User: The target is the energy transducer TonB from Flavobacteriaceae.

Target sequence: VIDEVPVFPGCENESDEEAKKKCMSSGIANFVNSNFKVKEMREFAEVGMNRVIVQFKIDSTGQVVNAEARARSPELEAEAIRVVNALPKMEPGKQRGKEVGVMYSLPIVFQVGE

Starting antibody Fv, each chain numbered sequentially: VH: QVQLQQSGPGLVKPSGTLSLTCAVSGASIKNLVVLSWVRQSPGRGLEWIGGIQINEGASYSPSLKSRVTMSVDQPKNQFSLHLTSVTAADTAVYYCARIQLELEYWGQGTLVTVSS VL: DIQLTQSPSSLSVSVGDRVTITCRASQAIYEFLAWYQQKPGKAPKLLLYAASTLQSGVPSRFSGSGSGTDFTLTISSLQPEDFATYYCQHQNGYGFFGGGTKVEIK

Here is the predicted structure of the unmutated complex.
Amino acid sequence: VIDEVPVFPGCENESDEEAKKKCMSSGIANFVNSNFKVKEMREFAEVGMNRVIVQFKIDSTGQVVNAEARARSPELEAEAIRVVNALPKMEPGKQRGKEVGVMYSLPIVFQVGE
Amino acid sequence: QVQLQQSGPGLVKPSGTLSLTCAVSGASIKNLVVLSWVRQSPGRGLEWIGGIQINEGASYSPSLKSRVTMSVDQPKNQFSLHLTSVTAADTAVYYCARIQLELEYWGQGTLVTVSS
Amino acid sequence: DIQLTQSPSSLSVSVGDRVTITCRASQAIYEFLAWYQQKPGKAPKLLLYAASTLQSGVPSRFSGSGSGTDFTLTISSLQPEDFATYYCQHQNGYGFFGGGTKVEIK
Repeated sequence: VIDEVPVFPGCENESDEEAKKKCMSSGIANFVNSNFKVKEMREFAEVGMNRVIVQFKIDSTGQVVNAEARARSPELEAEAIRVVNALPKMEPGKQRGKEVGVMYSLPIVFQVGE
Repeated sequence: QVQLQQSGPGLVKPSGTLSLTCAVSGASIKNLVVLSWVRQSPGRGLEWIGGIQINEGASYSPSLKSRVTMSVDQPKNQFSLHLTSVTAADTAVYYCARIQLELEYWGQGTLVTVSS
Repeated sequence: DIQLTQSPSSLSVSVGDRVTITCRASQAIYEFLAWYQQKPGKAPKLLLYAASTLQSGVPSRFSGSGSGTDFTLTISSLQPEDFATYYCQHQNGYGFFGGGTKVEIK
């Protein structure tokens, strides 16, 4: 548990840490929604729901590092890694007043119709 | 806050069509948002019915595929379920859901009874 | 089609007990498995996704493990609000659910 969450660009003026966390989650979701190339990924996906589990670290300088992904195909994994590596630099998280790395795991979810 | 509000009749005659609508407020139903329906027979487990995403199409549970369609009305920020040729076996609580990344929101549930 | 078999189908337990529920997939699903909690009259609530990742706001007494075909949900010290039915779900393809495990007060 960290004292201060990383701050996503545009979330600097949120009123408390819970509001900053919600703002960051929405910011990441909107960024992924705008940048993940679903159309190009269809041929590498299966019919129905598809998830790409991506993990990365927001390091003590606020940069995304160490992105890894798990999916049904290497092309889906690579696209997820590309998208999270394109995330903007954030203000780093803090624990006891010190900048610390924070790990994130999130699913990128999309549908392929029949 | 994101909310999903379900509407539709709670009583349907055998051989008729079950139709439900889920209205989403507080968020858009855009790309990389999966919209789904799940049902639960009285005293039984959850059953996934299908999922749909705008511009990407739908998929349906193989056991229901011949009788089910889902549709999206993007201007109204709503999505719908239609299940034809219903029998008593289709009596269940029906839930809609909206999924964007790890964020998952559910409707309040609608009990639909199939009875003559 | 992927089938998920949960066990046990029900448990009778006391507050403070360690609870373990298992889910077995008929084919490898790697880590693409979710756990849900459902209380009577309510929609399911997502507890964990990707087998072991805790959903935001879920207490740390809940944990998950497994990959491939065998998965577990553990409640380290059961609380009164944890009496509920728990479901696993395959998170890819057709979203199949396990049959559920009812956790009841002893």

Model: Every structure and effect described here is a prediction, and none rests on a binding measurement.

User: Round 1 makes H:L101G in the heavy chain and L:N92Q in the light. What happens?

Model: Predicted binding is improved, and both changes carry forward. In CDR-H3, glycine gives up leucine's packing on target A29, V32, L106 and I108, but its neighbours H:Q100 and H:E102 gain hydrogen bonds to target N30 and S25, perhaps because the loop settles differently. In CDR-L3, the longer L:Q92 keeps its hydrogen bond to the target's R51 backbone and adds one to N50. Either change could be responsible.

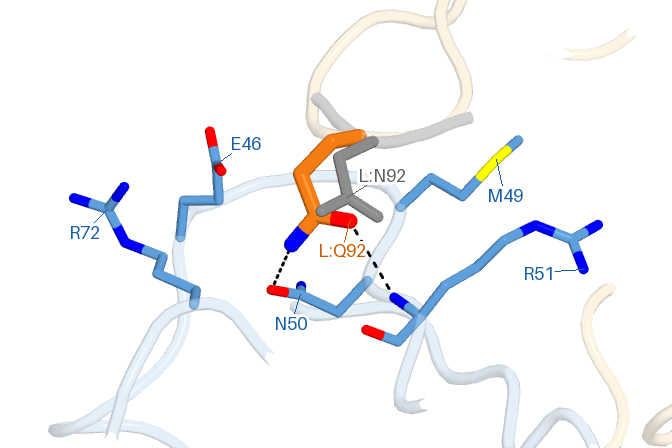
L:N92Q near target N50 and R51, with the old side chain gray, the new one orange and target residues blue. The close-ups each come from a single predicted structure, whose polar contacts are dashed; the text goes by what most predictions agree on, which may be fewer bonds.

User: What about L:Q92D with L:G93D?

Model: This pair is expected to reduce affinity sharply and is dropped. Both aspartates form salt bridges with target R72, but L:D92 loses the hydrogen bonds to N50 and R51, and L:D93 sits near the like-charged E46. The new bridges apparently fail to cover those costs.

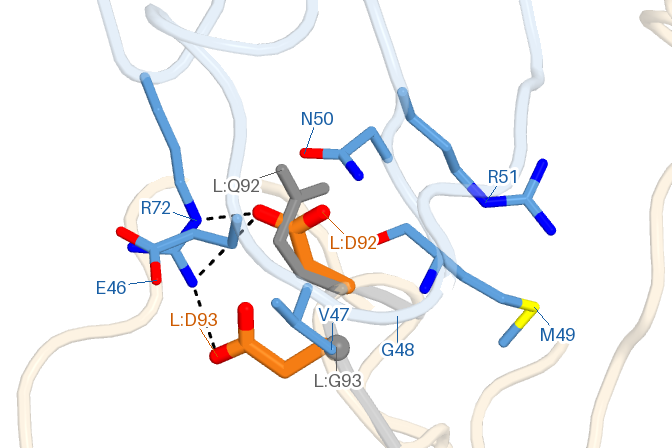
L:Q92D and L:G93D among target E46, N50, R51 and R72.

User: And H:E56F with L:A50V?

Model: Predicted binding is greatly reduced, so neither stays. In CDR-H2, phenylalanine still rests against target V38 and reaches K39, but cannot keep glutamate's salt bridge to R42. A ring may be a poor match for this basic patch. L:V50 contacts target I53 as alanine does, though L:Y49 loses its own contact there.

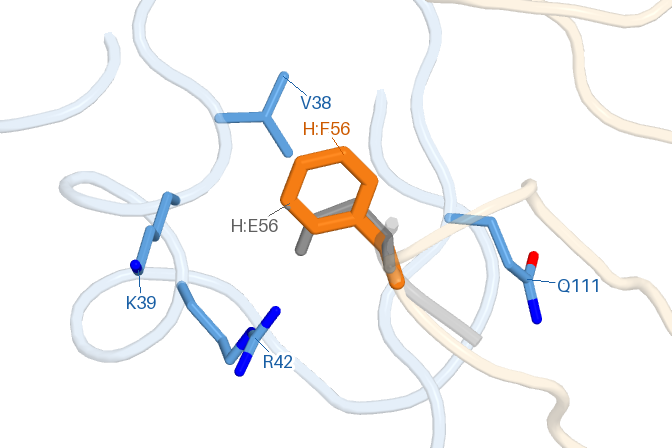
H:E56F beside target V38, K39 and R42.

User: How do H:E56G and L:Q92Y fare?

Model: They are predicted to diminish binding severely and are discarded. No reliable binding arrangement emerges, so there are no new contacts to read. Glycine removes the acid facing target R42, while tyrosine replaces the amide bonded to N50, and either could matter.

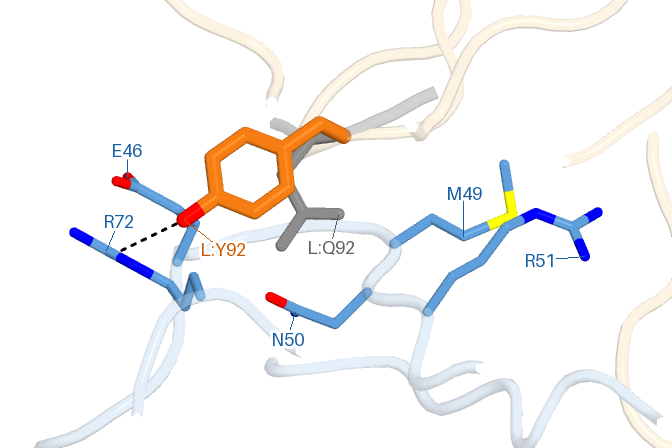
L:Q92Y with target M49, N50 and R51.

User: Round 5 pairs H:E56I with H:L103S.

Model: Predicted binding is reduced, and the round 1 design remains the best so far. Isoleucine lies against target V38, K39 and R42 but offers them no charge. In CDR-H3, H:L103 only grazes target S26 and A29, and the smaller serine makes no lasting contact. H:G51 also loses its backbone hydrogen bond to target Q111.

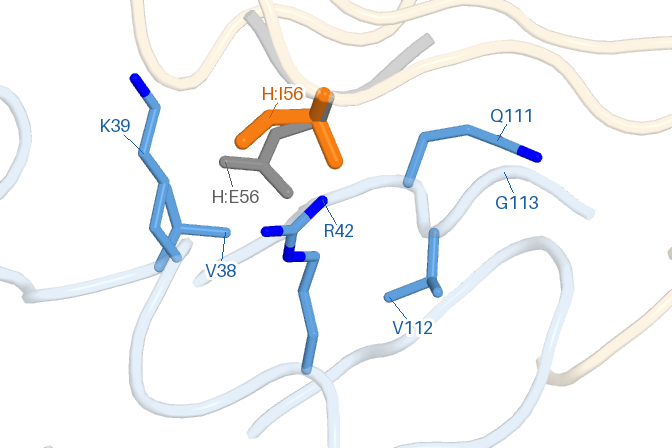
H:E56I facing target V38, K39 and R42.

User: What do H:I52M and H:G57K do?

Model: They are expected to reduce affinity and are not kept. Both are in CDR-H2, where residue 52 scarcely reaches target Q111 before or after. H:K57 takes over the backbone hydrogen bond to target G113 from H:E56, and H:S59 comes away from E114. These shifts do not clearly explain the decline.

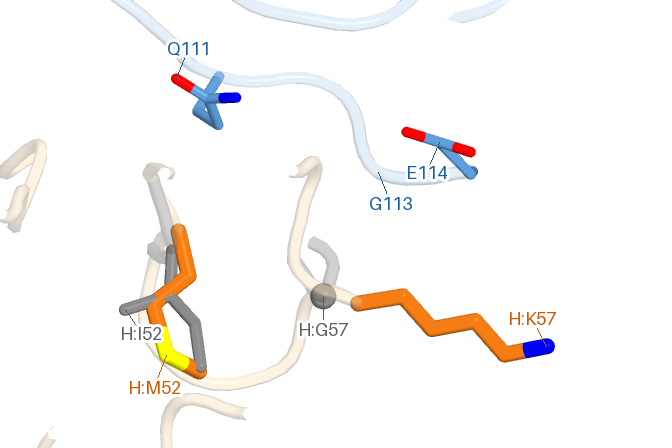
H:G57K and H:I52M near target Q111, G113 and E114.

User: How about H:Y60F with L:Q91H?

Model: Predicted binding is essentially unchanged, so the best design so far stands. H:Y60 only brushes target E114, as does phenylalanine, so the hydroxyl seems dispensable. L:H91 still leans on target R51 but lacks glutamine's hydrogen bond to it and the contact with M49. New packing of L:Q92 on R51 may compensate.

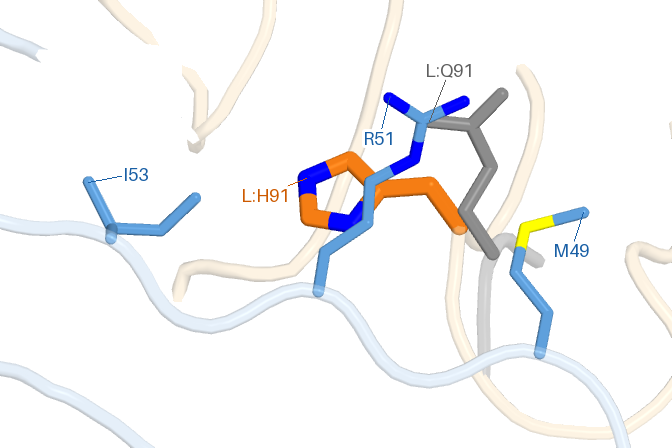
L:Q91H beside target M49, R51 and I53.

User: Round 8 brings H:E56R and H:G101A.

Model: A large loss of affinity is predicted, and both are rejected. Arginine hydrogen-bonds to target N33, but it reverses the charge that paired with R42. H:L32 also loses contact with target N33, F36 and F110. H:A101, like glycine, hardly meets the target, so its share is unclear.

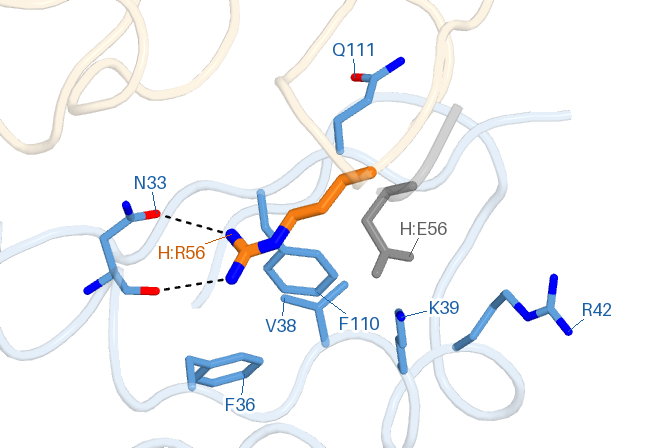
H:E56R among target N33, V38, R42 and Q111.

User: What comes of H:L32G with H:G57S?

Model: Predicted binding stays about level, and the pair is not adopted. In CDR-H1, glycine surrenders leucine's packing on target V32, N33, F36, V38 and F110. H:S57 gains hydrogen bonds to Q111, G113 and E114, while H:E56 loses its bond to G113. Either the changes offset each other or leucine contributes less than its contacts suggest.

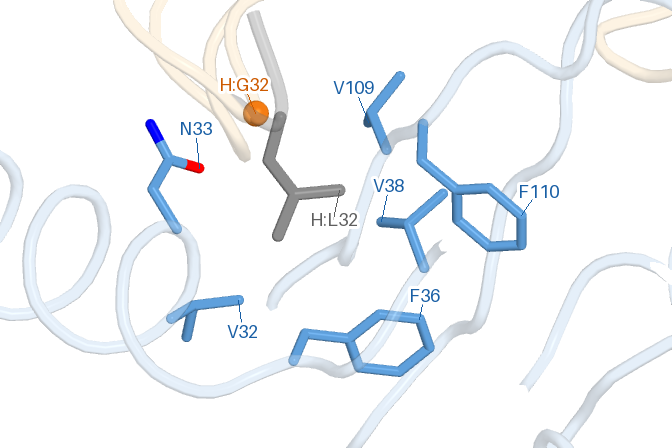
H:L32G near target V32, N33, F36 and F110.

User: And H:L32G with H:L103F?

Model: This combination is predicted to boost binding and becomes the best design so far. H:G32 again sheds its packing, while H:F103 lies against target S25, S26 and A29, a helical surface that leucine hardly reaches. Broad ring contact with these small residues plausibly helps, though the change is not tested alone. The gain comes despite losing the salt bridge from H:E56 to target R42, so that bridge is not indispensable.

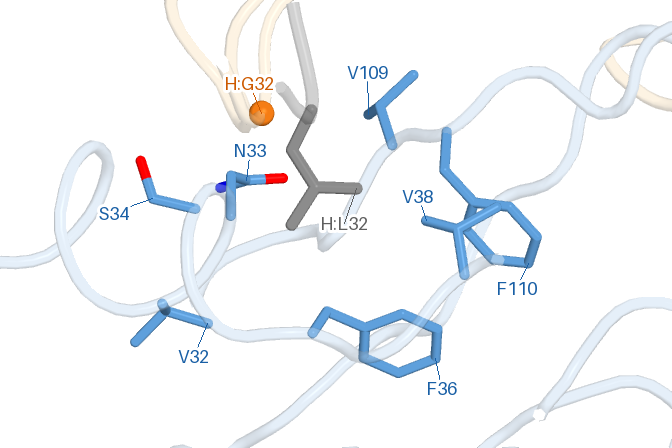
H:L32G near target N33, S34 and V109.

User: Round 11 combines H:I52Y and L:G93D.

Model: Predicted binding is unchanged, and neither carries forward. H:Y52 stays as peripheral to target Q111 as isoleucine. L:D93 keeps the backbone bond to target M49 and trades a hydrogen bond to E46 for a salt bridge to R72. Its being tolerated here suggests that round 2 suffers from L:Q92D or from two adjacent acids.

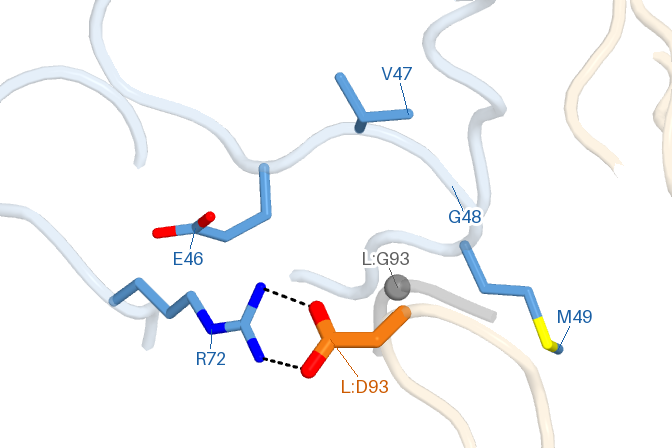
L:G93D with target E46, M49 and R72.

User: What about H:G57N with H:Q100L?

Model: These are expected to enhance affinity, and both join the best design so far. H:N57 packs against target G113 and takes over the backbone bond from H:E56, which regains its bridge to R42. H:L100 keeps glutamine's packing on target N30 and N33 but not its hydrogen bond. H:K30 now bonds to N30 instead, and H:N31 to the S34 backbone. Since H:K57 makes the same G113 contacts in a round that goes worse, those contacts alone probably do not explain the gain.

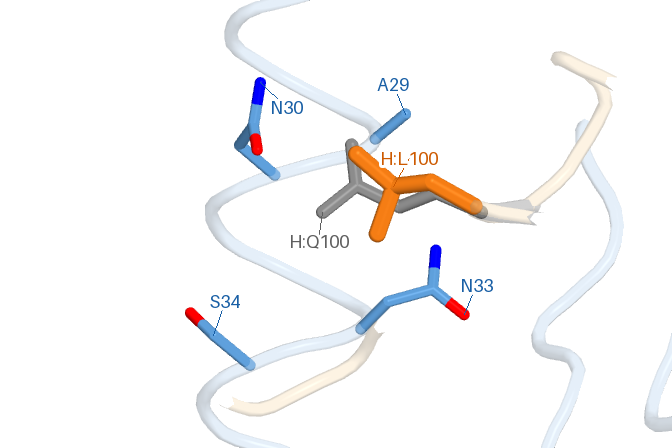
H:Q100L against target N30 and N33.

User: How do H:G101F and L:A50W turn out?

Model: Predicted binding falls steeply, so both are left behind. H:F101 reaches target A29, V32, N33, L106 and I108, and L:W50 adds R70 to its I53 contact. Yet H:N31 loses its bond to target S34, H:W48 leaves M49, and H:E56 leaves V38. The added bulk may push the partners out of register.

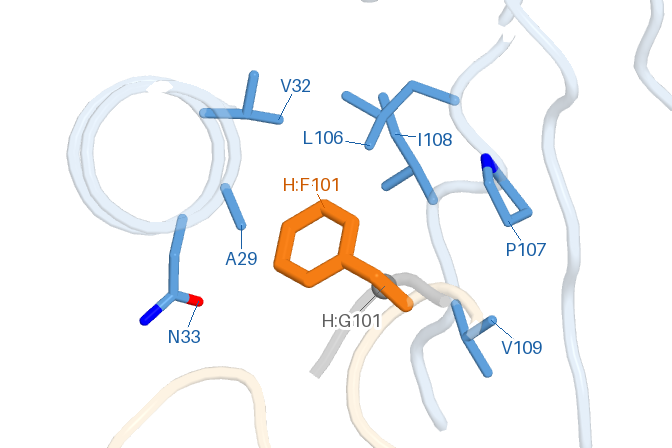
H:G101F among target A29, V32, L106 and I108.

User: Round 14 makes H:G101L and L:Q92F.

Model: They are predicted to diminish binding greatly and are set aside. The complex has no dependable placement, leaving no contacts to compare. Leucine restores bulk at H:101, and a ring replaces the glutamine against target N50. The starting design accommodates H:L101, while L:Y92 accompanies a similar collapse, so suspicion leans toward the ring.

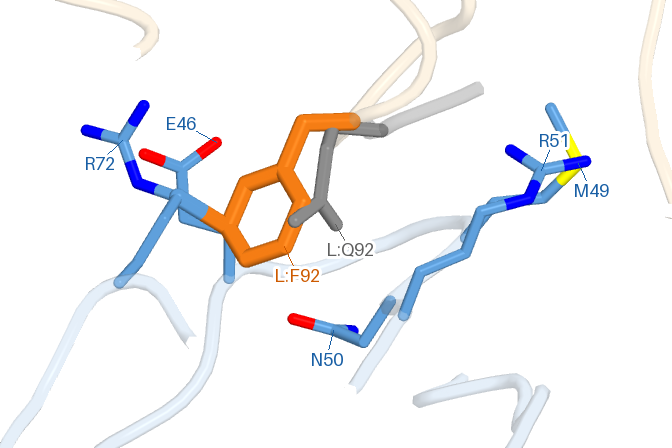
L:Q92F with target M49, N50 and R51.

User: What happens with L:Y30W and L:Y94W?

Model: Predicted binding is much reduced, and the tyrosines stay. L:Y30 in CDR-L1 rests on target R72, while L:Y94 in CDR-L3 skims V47 and E114. With tryptophans, the binding position is uncertain. The larger rings may not fit, but no contacts are available to show it.

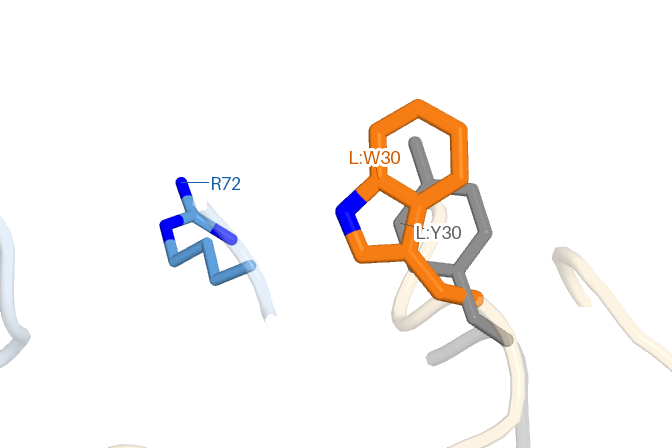
L:Y30W with target R72.

User: And H:G51T with L:F32W?

Model: Affinity is expected to drop markedly, and neither is retained. H:G51 bonds through its backbone to target Q111, and L:F32 nestles against R51, A71 and R72. After the changes, the antibody shifts and neither residue holds a stable contact. Either site may lack room for a larger side chain.

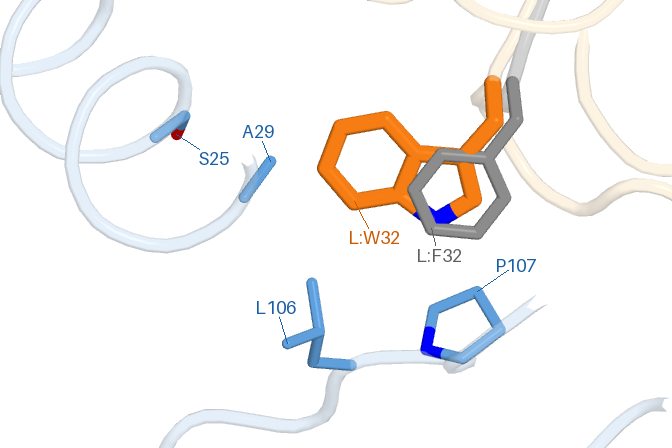
L:F32W with the old binder laid onto the new pose, near target S25, A29, L106 and P107.

User: Which design is best overall, and what does this target want?

Model: The round 12 design, with predicted binding greatly improved over the start and a confidently modelled interface. It carries H:L32G, H:G57N, H:Q100L, H:L101G, H:L103F and L:N92Q.

Final sequence: VH: QVQLQQSGPGLVKPSGTLSLTCAVSGASIKNGVVLSWVRQSPGRGLEWIGGIQINENASYSPSLKSRVTMSVDQPKNQFSLHLTSVTAADTAVYYCARILGEFEYWGQGTLVTVSS VL: DIQLTQSPSSLSVSVGDRVTITCRASQAIYEFLAWYQQKPGKAPKLLLYAASTLQSGVPSRFSGSGSGTDFTLTISSLQPEDFATYYCQHQQGYGFFGGGTKVEIK

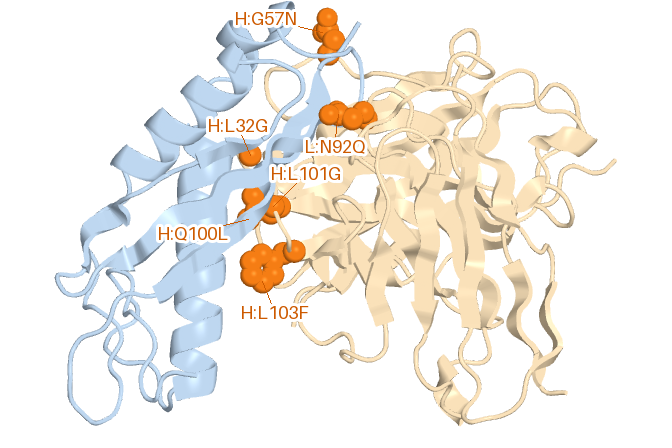
The whole final complex, with the target pale blue, the binder pale orange and side chains that differ from the start as orange spheres.

Because the changes come in pairs, individual preferences are inferences. Along the target helix from S25 to S34, the predictions favor aromatic H:F103 and aliphatic H:L100 with a glycine at H:101, supported by hydrogen bonds from H:K30 and H:N31. A large side chain at H:32 appears unnecessary.

At the target's end, from V109 to E114, they favor keeping nonpolar packing by H:V34 and H:I99, a small H:G51, hydrogen bonds from H:Q53, H:N57, H:A58 and H:S59, and the salt bridge from H:K65. Glutamate is preferred at H:56 near target R42, since every round replacing it does worse.

On the light chain, they favor L:Y30 and L:F32 against target R72, acidic L:E31 opposite R70, a small L:A50 at I53, and a neutral amide at L:92 beside N50. They disfavor acidic or aromatic residues at L:92, added bulk at H:101, and the tryptophans tried in the light-chain loops. Extra contacts at one position are no guarantee of better predicted binding when others are lost nearby.